# Designing a nanobody against a BP74 N-terminal domain-containing protein

Our target was a BP74 N-terminal domain-containing protein from Actinomycetes.

Target sequence: MNTRIRVTARIAAFALAGVALAGCSADDDAVPSVATFEIEGQTFKIELDSAELVTHAKQLLAGEEVANIPVGTIVRDDPSVNEPWSWHIDPASLEFADFTTEVCDGLPEYVEDGTLTSDIYCPWLAKITAVEPLK

Starting nanobody, numbered sequentially rather than by an antibody scheme: QVQLVESGGGLVQAGGSLRLSCGASGTSKPPYEMGWYRQASGKQRELVASILRDGSTKYADSVKGRFTISRDNAKNTVYLQMNSLKPEDTAVYYCKAAIIINGILDDYWGQGTQVTVSS

In silico complex, binder last:
Amino acid sequence: MNTRIRVTARIAAFALAGVALAGCSADDDAVPSVATFEIEGQTFKIELDSAELVTHAKQLLAGEEVANIPVGTIVRDDPSVNEPWSWHIDPASLEFADFTTEVCDGLPEYVEDGTLTSDIYCPWLAKITAVEPLK
Amino acid sequence: QVQLVESGGGLVQAGGSLRLSCGASGTSKPPYEMGWYRQASGKQRELVASILRDGSTKYADSVKGRFTISRDNAKNTVYLQMNSLKPEDTAVYYCKAAIIINGILDDYWGQGTQVTVSS
Repeated sequence: MNTRIRVTARIAAFALAGVALAGCSADDDAVPSVATFEIEGQTFKIELDSAELVTHAKQLLAGEEVANIPVGTIVRDDPSVNEPWSWHIDPASLEFADFTTEVCDGLPEYVEDGTLTSDIYCPWLAKITAVEPLK
Repeated sequence: QVQLVESGGGLVQAGGSLRLSCGASGTSKPPYEMGWYRQASGKQRELVASILRDGSTKYADSVKGRFTISRDNAKNTVYLQMNSLKPEDTAVYYCKAAIIINGILDDYWGQGTQVTVSS
């Protein structure tokens, strides 16, 4: 048997072909992008600063079962992409989680008025509604 | 596995200083937040100071101007410099860190270190 390493020759065609074809170009993966979320009739926006985050957000938007809670550090007195709120999530801190503690959960208005006392925001019921390039 | 290890507690005379350290191991990313809480005998645990990944800080009013929190993100370590210590600062001091592990954001706590300030 001098098939490539144990028959891996035909298998090499399988594996490499599949992986290589997954190389979707950066056609739709604009960075930075902005994700829009809705929670109980309110909206807020988060800047997405990596291709990994843009891909994750698009998976959520397509209804895939991936970690759905956006988690990040609150920056106050600077709306950034998040008008009309006066705060935003630091894009460098953004991660998605399946589960979080309750102390960071709440509505955007609770962040705005200080009812949410956590410096981390982790809205459990937020649902992504859009992902768009940041011009 | 995440572990928080405090050090630097002990017995000190009023007016003295101590420096507490807490290292977080078992995580690849800096915690979102690290902080110090304290619990005096018969009282509820209370926030002393906290510091975010970006260096932003908060202090309890009772320690403002006397205590300074800082962090070293490369070592995932937080420090509490305690100056002008008073007998009322006597407590067990606990380190806390907010960290995402395997898709779960949770709070992790150290075992505590005793600080005793004598007159």

Everything you will learn here about structures and binding was predicted by computation, not measured.

## 1. Y32Q/K58H

For the binder carrying Y32Q/K58H, predicted association was strongly disfavored relative to the current lead, our starting design. The model could not place this mutant reliably, so let us look at what it gave up. In CDR1, Y32 had rested against target V71, G72, S93, E95 and I120, hydrogen bonding to E95 and to the backbones of V71 and S93. In CDR2, K58 had made a salt bridge with target D119. Glutamine lacks the ring and histidine is mostly uncharged, so either replacement could have been responsible.

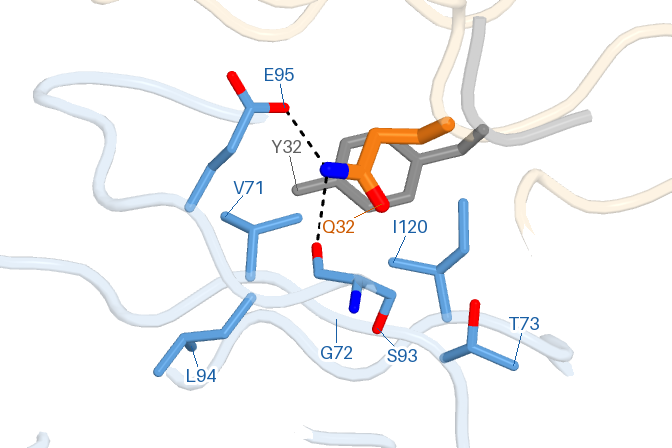
Y32Q beside target V71, S93, E95 and I120, with the old side chain gray, the new one orange and the target's residues blue. Throughout, dashed lines are the polar contacts of just the one model drawn; a bond that most other predictions lack is treated as absent in the text.

## 2. Y32W/A98S/G103L

Next we evaluated Y32W/A98S/G103L. This mutant was predicted to bind much more weakly than the current lead, and its position on the target was uncertain. In the binder's CDR3, A98 had grazed target I120, and G103 had made backbone hydrogen bonds with target D98 and F99. Tryptophan may have been too large for the tyrosine's site, but we could not separate the three replacements.

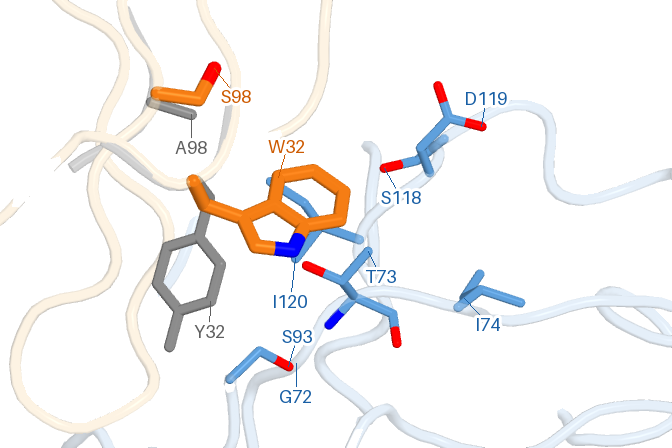
Y32W and A98S, laid onto the earlier design's pose, near target G72, T73, S93, D119 and I120.

## 3. K29R/R53Y/K58R

With K29R/R53Y/K58R, the modelled binder engaged the target far less readily, again with no dependable arrangement. All three original residues had formed salt bridges: K29 in CDR1 and R53 in CDR2 with target E95, and K58 with target D119. The arginines preserved charge while changing shape, whereas tyrosine removed a charge. That loss was a plausible cause, though an untested one.

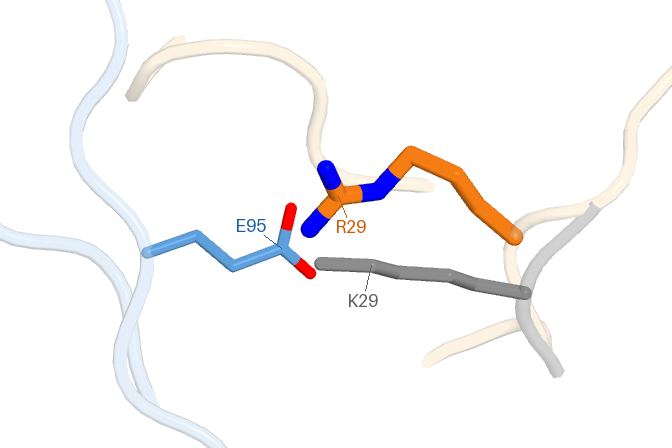
K29R, laid onto the earlier design's pose, beside target E95.

## 4. A98L

There was reason to expect that A98L made binding much stronger, and this mutant became the current lead. Yet the leucine, like the alanine, only brushed target I120. Further along CDR3, binder L105 gained contact with target V71 and lost a backbone hydrogen bond to target T101. The larger hydrophobic side chain may have helped seat the loop, but these contacts hardly explained so large a gain.

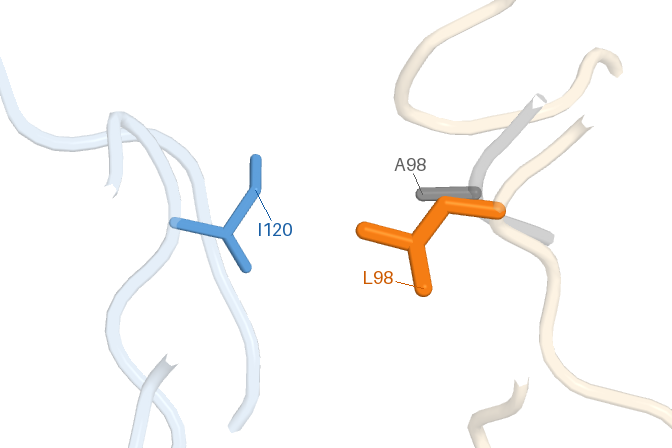
A98L beside target I120.

## 5. Y32F/T57A

The predicted effect of Y32F/T57A on binding was favorable, and we carried both replacements forward. Without the hydroxyl, binder F32 lost the tyrosine's hydrogen bonds and its contact with target S93, but still lay against target V71, E95 and I120. So those hydrogen bonds appeared dispensable. Position 57 in CDR2 had no lasting contact before or after. Elsewhere, binder I100 reached target A97, and binder D54 came near the similarly charged target D90. The credit belonged to the pair.

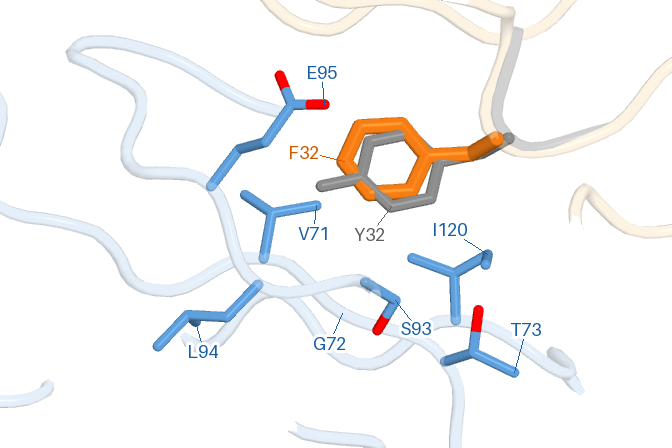
Y32F among target V71, G72, S93, E95 and I120.

## 6. S28T/K29A/I100L

The binder with S28T/K29A/I100L was expected to bind more avidly than the current lead, and took its place. Position 28 in CDR1 stayed clear of the target, while A29 gave up the lysine's contact with target E95. In CDR3, L100 kept the isoleucine's contacts with target E95 and A97 but left V71. Binder L105 also regained its backbone hydrogen bond to target T101. Perhaps the loop sat better along the target, although no single replacement was isolated.

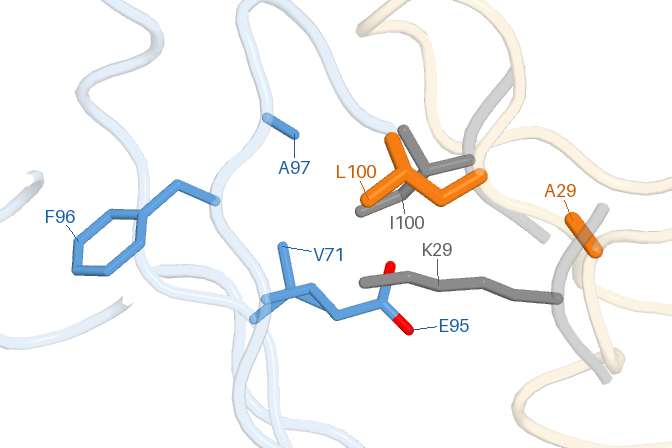
I100L and K29A near target V71, E95, F96 and A97.

## 7. G103W/L105T

For the mutant carrying G103W/L105T, computed association was heavily disfavored relative to the current lead, and no trustworthy complex emerged. Both positions had held CDR3 to a target loop through backbone hydrogen bonds: G103 to target D98 and F99, and L105 to target F99 and T101. L105 had also nestled against target V71 and T100. A bulky tryptophan or a short, polar threonine could have disturbed that pairing.

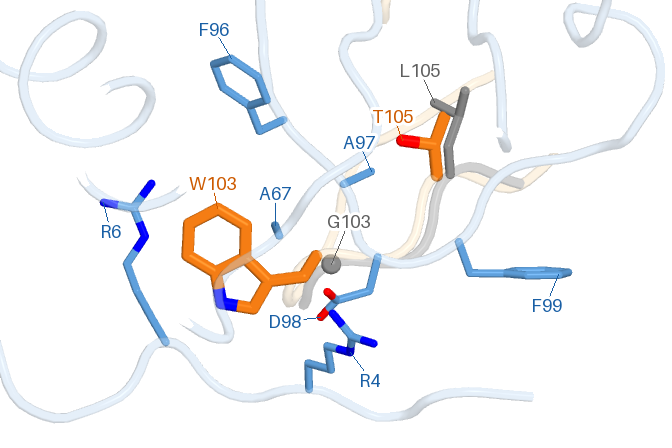
G103W and L105T with target A67, F96, A97, D98 and F99.

## 8. L100Y

We then evaluated L100Y, which was predicted to bind more weakly than the current lead. Notice that the tyrosine actually touched more of the target's strand, keeping E95 and A97 and adding F96, with a hydrogen bond to its backbone. Binder F32 also reached target S93, and binder D54 moved away from target D90. However, binder R53 lost its salt bridge with target E95. Accommodating the ring may have cost more than the new contacts returned.

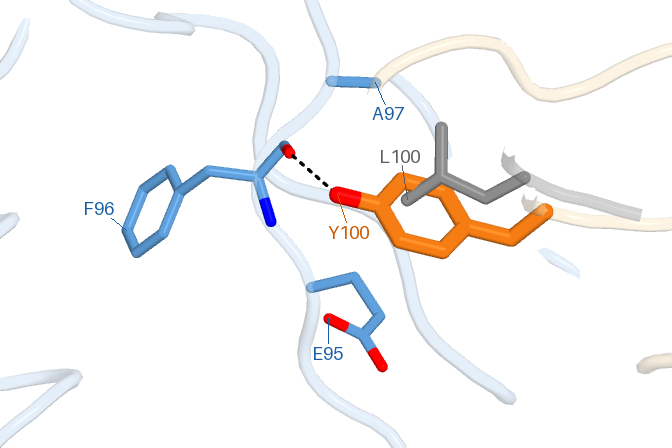
L100Y beside target E95, F96 and A97.

## 9. D54G

With D54G, the binder was predicted to engage the target about as before, so we kept the current lead. The CDR2 aspartate had sat near target D90, and glycine made no persistent contact. You might expect that removing a repulsion would help. Perhaps this one was mild, or glycine's flexibility offset the relief.

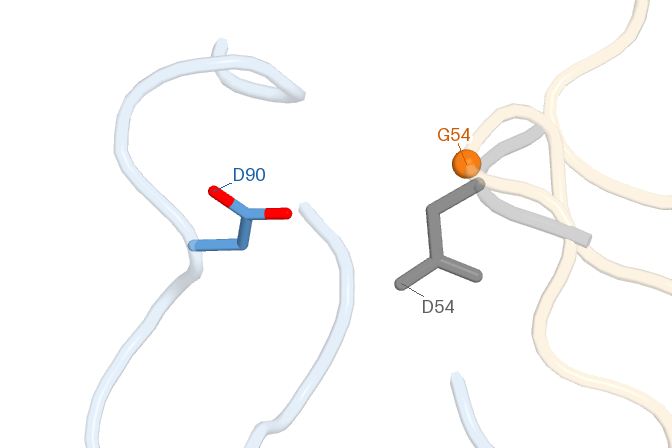
D54G near target D90.

## 10. L105I

There was reason to expect that L105I made binding weaker, so it was set aside. Isoleucine kept the contacts with target V71 and T100 and the backbone hydrogen bond to target F99, but lost the one to T101. Branching nearer the backbone may have hindered the pairing of the two chains. Remember, though, that A98L had improved the prediction while losing that same bond, so the bond alone was an incomplete explanation.

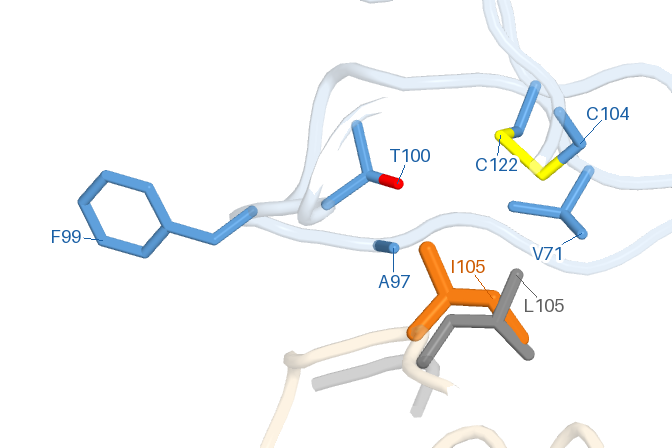
L105I among target V71, A97, F99, T100, C104 and C122.

## 11. L100M/L105Q

The computed effect of L100M/L105Q on binding was strongly unfavorable, and the mutant's placement was unresolved. The binder's leucines had covered target E95 and A97 from position 100, and V71 and T100 from position 105. Methionine remained hydrophobic but added flexibility, while glutamine brought a polar amide to a largely nonpolar contact. Glutamine seemed the likelier problem, though neither was tried alone.

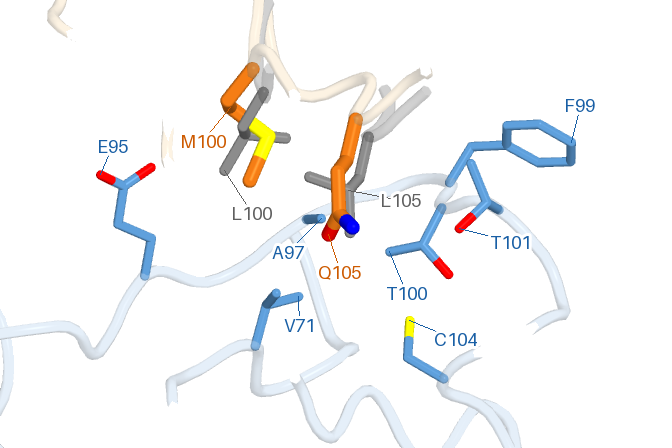
L105Q and L100M near target V71, E95, A97, F99, T100 and T101.

## 12. F32L/D106V

The binder with F32L/D106V was expected to bind far less avidly than the current lead. L32 still touched target I120 but no longer reached V71 or E95. In CDR3, valine lost the aspartate's faint contact with target T101. The more substantial loss was at position 32, suggesting that a phenyl-sized ring spanned this patch as leucine could not, although D106V may have contributed.

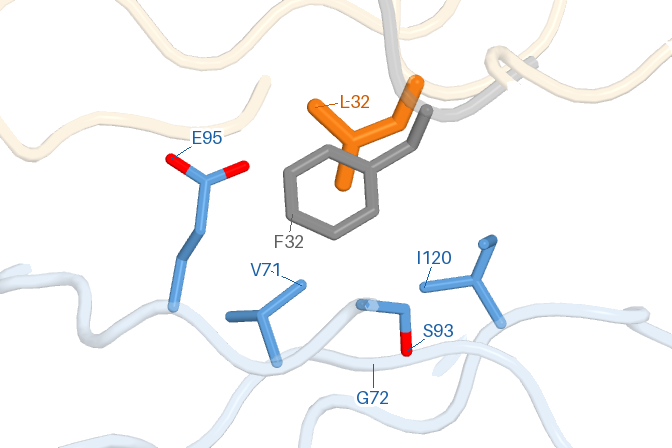
F32L near target V71, G72, S93, E95 and I120.

## 13. L52E

For the binder carrying L52E, predicted association was strongly disfavored relative to the current lead. The CDR2 leucine had leaned against target D119. Glutamate kept that contact, but now put one negative charge against another. With only one replacement involved, repulsion was a natural inference, perhaps compounded by the cost of partly burying a charge.

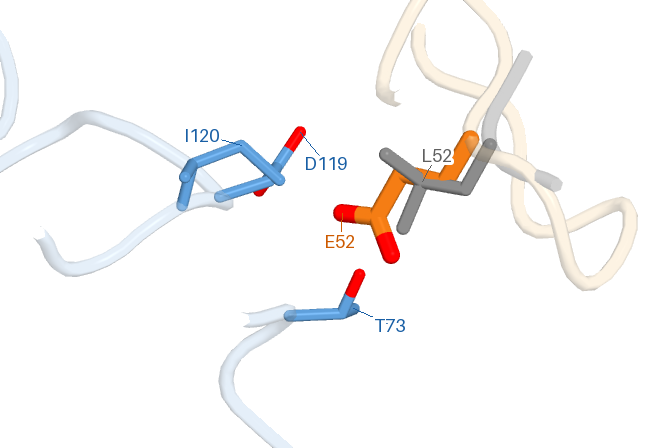
L52E beside target T73, D119 and I120.

## 14. N102G/D106E

We evaluated N102G/D106E, and this mutant was predicted to bind about as strongly as the current lead, which we retained. At CDR3 position 102, glycine skimmed target D98 just as asparagine had. Binder E106 lost the aspartate's marginal contact with target T101. Neither side chain appeared to contribute much to the interface.

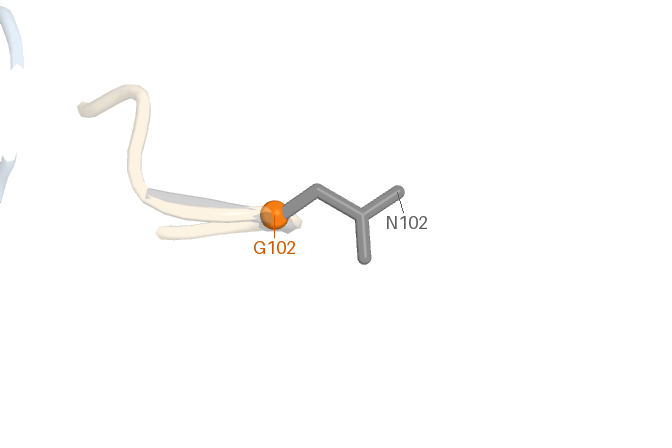
N102G, with no target residue close enough to be drawn.

## 15. I104R/L105P

With I104R/L105P, the modelled binder engaged the target much less readily and had no reliable orientation. In CDR3, I104 had lain against target F99, and arginine traded that compact hydrophobic group for a long, charged one. Proline has no backbone NH to donate, so it could well have disrupted the pairing of binder position 105 with target F99 and T101. Either change might have sufficed.

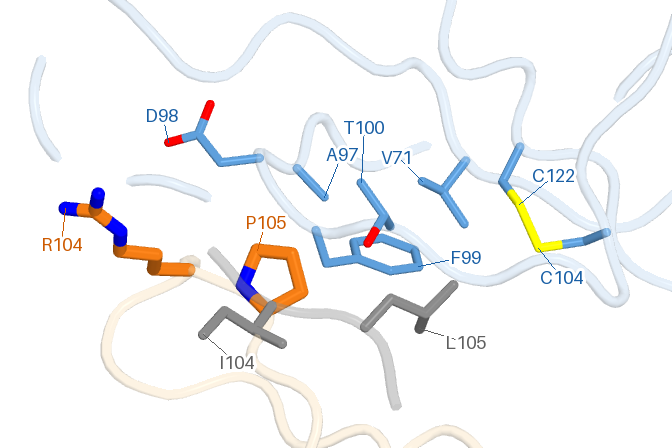
L105P and I104R near target V71, A97, D98, F99 and T100.

## 16. L52I/L100E/I104L

There was reason to expect that L52I/L100E/I104L made binding far weaker, and the model gave no credible complex. Two replacements merely reshaped hydrophobic side chains that had touched target D119 and F99. The third put a negative charge where binder L100 had met target E95 and A97. Repulsion from E95 was the obvious suspect, but the shape changes could also have mattered.

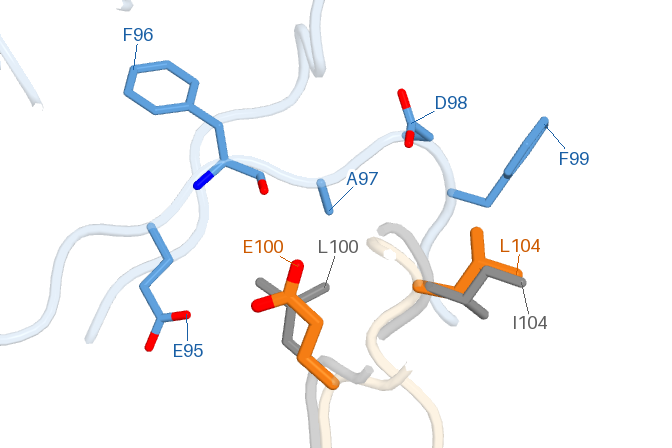
L100E and I104L, laid onto the earlier design's pose, beside target E95, F96, A97, D98 and F99.

## 17. G55L/N102G

The predicted effect of G55L/N102G on binding was essentially nil, and the current lead stood. Position 55 in CDR2 made no sustained contact as either glycine or leucine, and binder G102 again only grazed target D98. Both positions seemed peripheral.

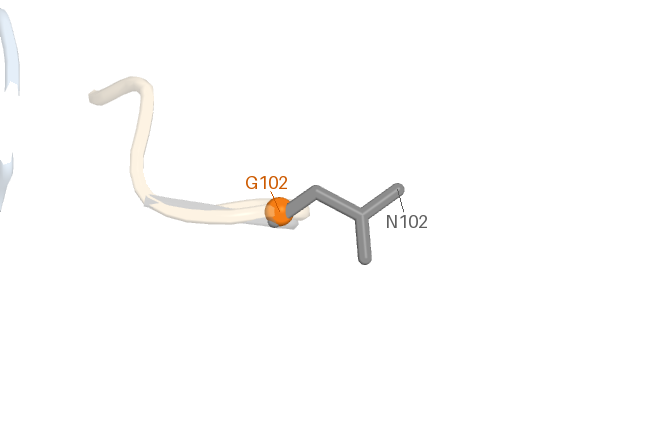
N102G, shown without target residues because none is close enough.

## 18. G103M

The binder with G103M was expected to bind about as avidly as the current lead and was not adopted. Methionine preserved the backbone hydrogen bonds to target D98 and F99 and added contact with target A67 and D98, without evident benefit. So glycine was not essential, and we could not blame the earlier leucine and tryptophan mutants simply on having a side chain here.

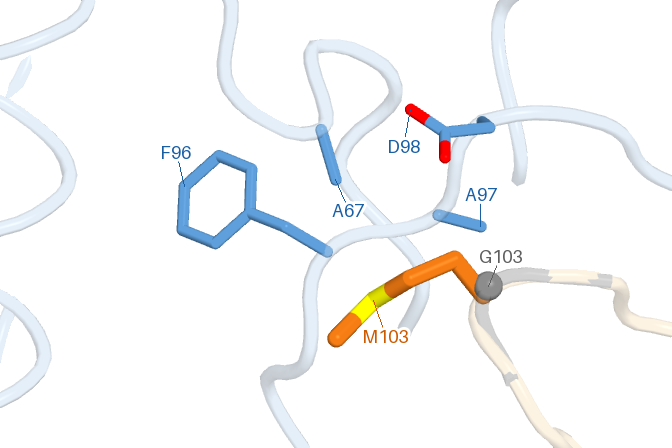
G103M beside target A67, F96, A97 and D98.

## What this target wants from a binder

The best design overall was mutant 6, carrying S28T/K29A/Y32F/T57A/A98L/I100L. It was predicted to bind far better than the start, with a confidently modelled interface.

Final sequence: QVQLVESGGGLVQAGGSLRLSCGASGTTAPPFEMGWYRQASGKQRELVASILRDGSAKYADSVKGRFTISRDNAKNTVYLQMNSLKPEDTAVYYCKALILINGILDDYWGQGTQVTVSS

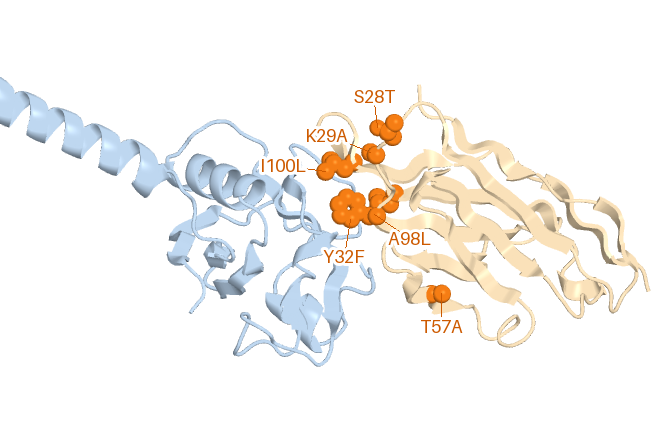
The final complex, with the target pale blue, the binder pale orange and side chains that differ from the start as orange spheres.

So what should you take home? The predictions favored a CDR3 whose backbone paired with target D98, F99 and T101 through binder positions 103 and 105, supported by hydrophobic side chains. Leucine at 98 was the one isolated improvement, and in the final model it rested against target I120. Leucine also suited position 100, over target E95 and A97, and position 105, over target V71 and T100. Binder I104 covered target F99, though it was never varied alone.

Outside CDR3, the predictions favored a phenyl ring at 32 spanning target V71, E95 and I120, with no need for a hydroxyl. They also favored uncharged leucine at 52. The best design kept positive R53 and K58 opposite target E95 and D119, although neither was tested separately. Binder positions 54, 55, 102, 103 and 106 each tolerated some change.

The predictions argued against an acidic residue at 52, and probably at 100, where the binder faced the target's own acids. They also disfavored tyrosine at 100, and every mutant that replaced L105 fared worse, even with isoleucine. Here, extra contacts mattered less than keeping well-fitting hydrophobic side chains around the paired backbone.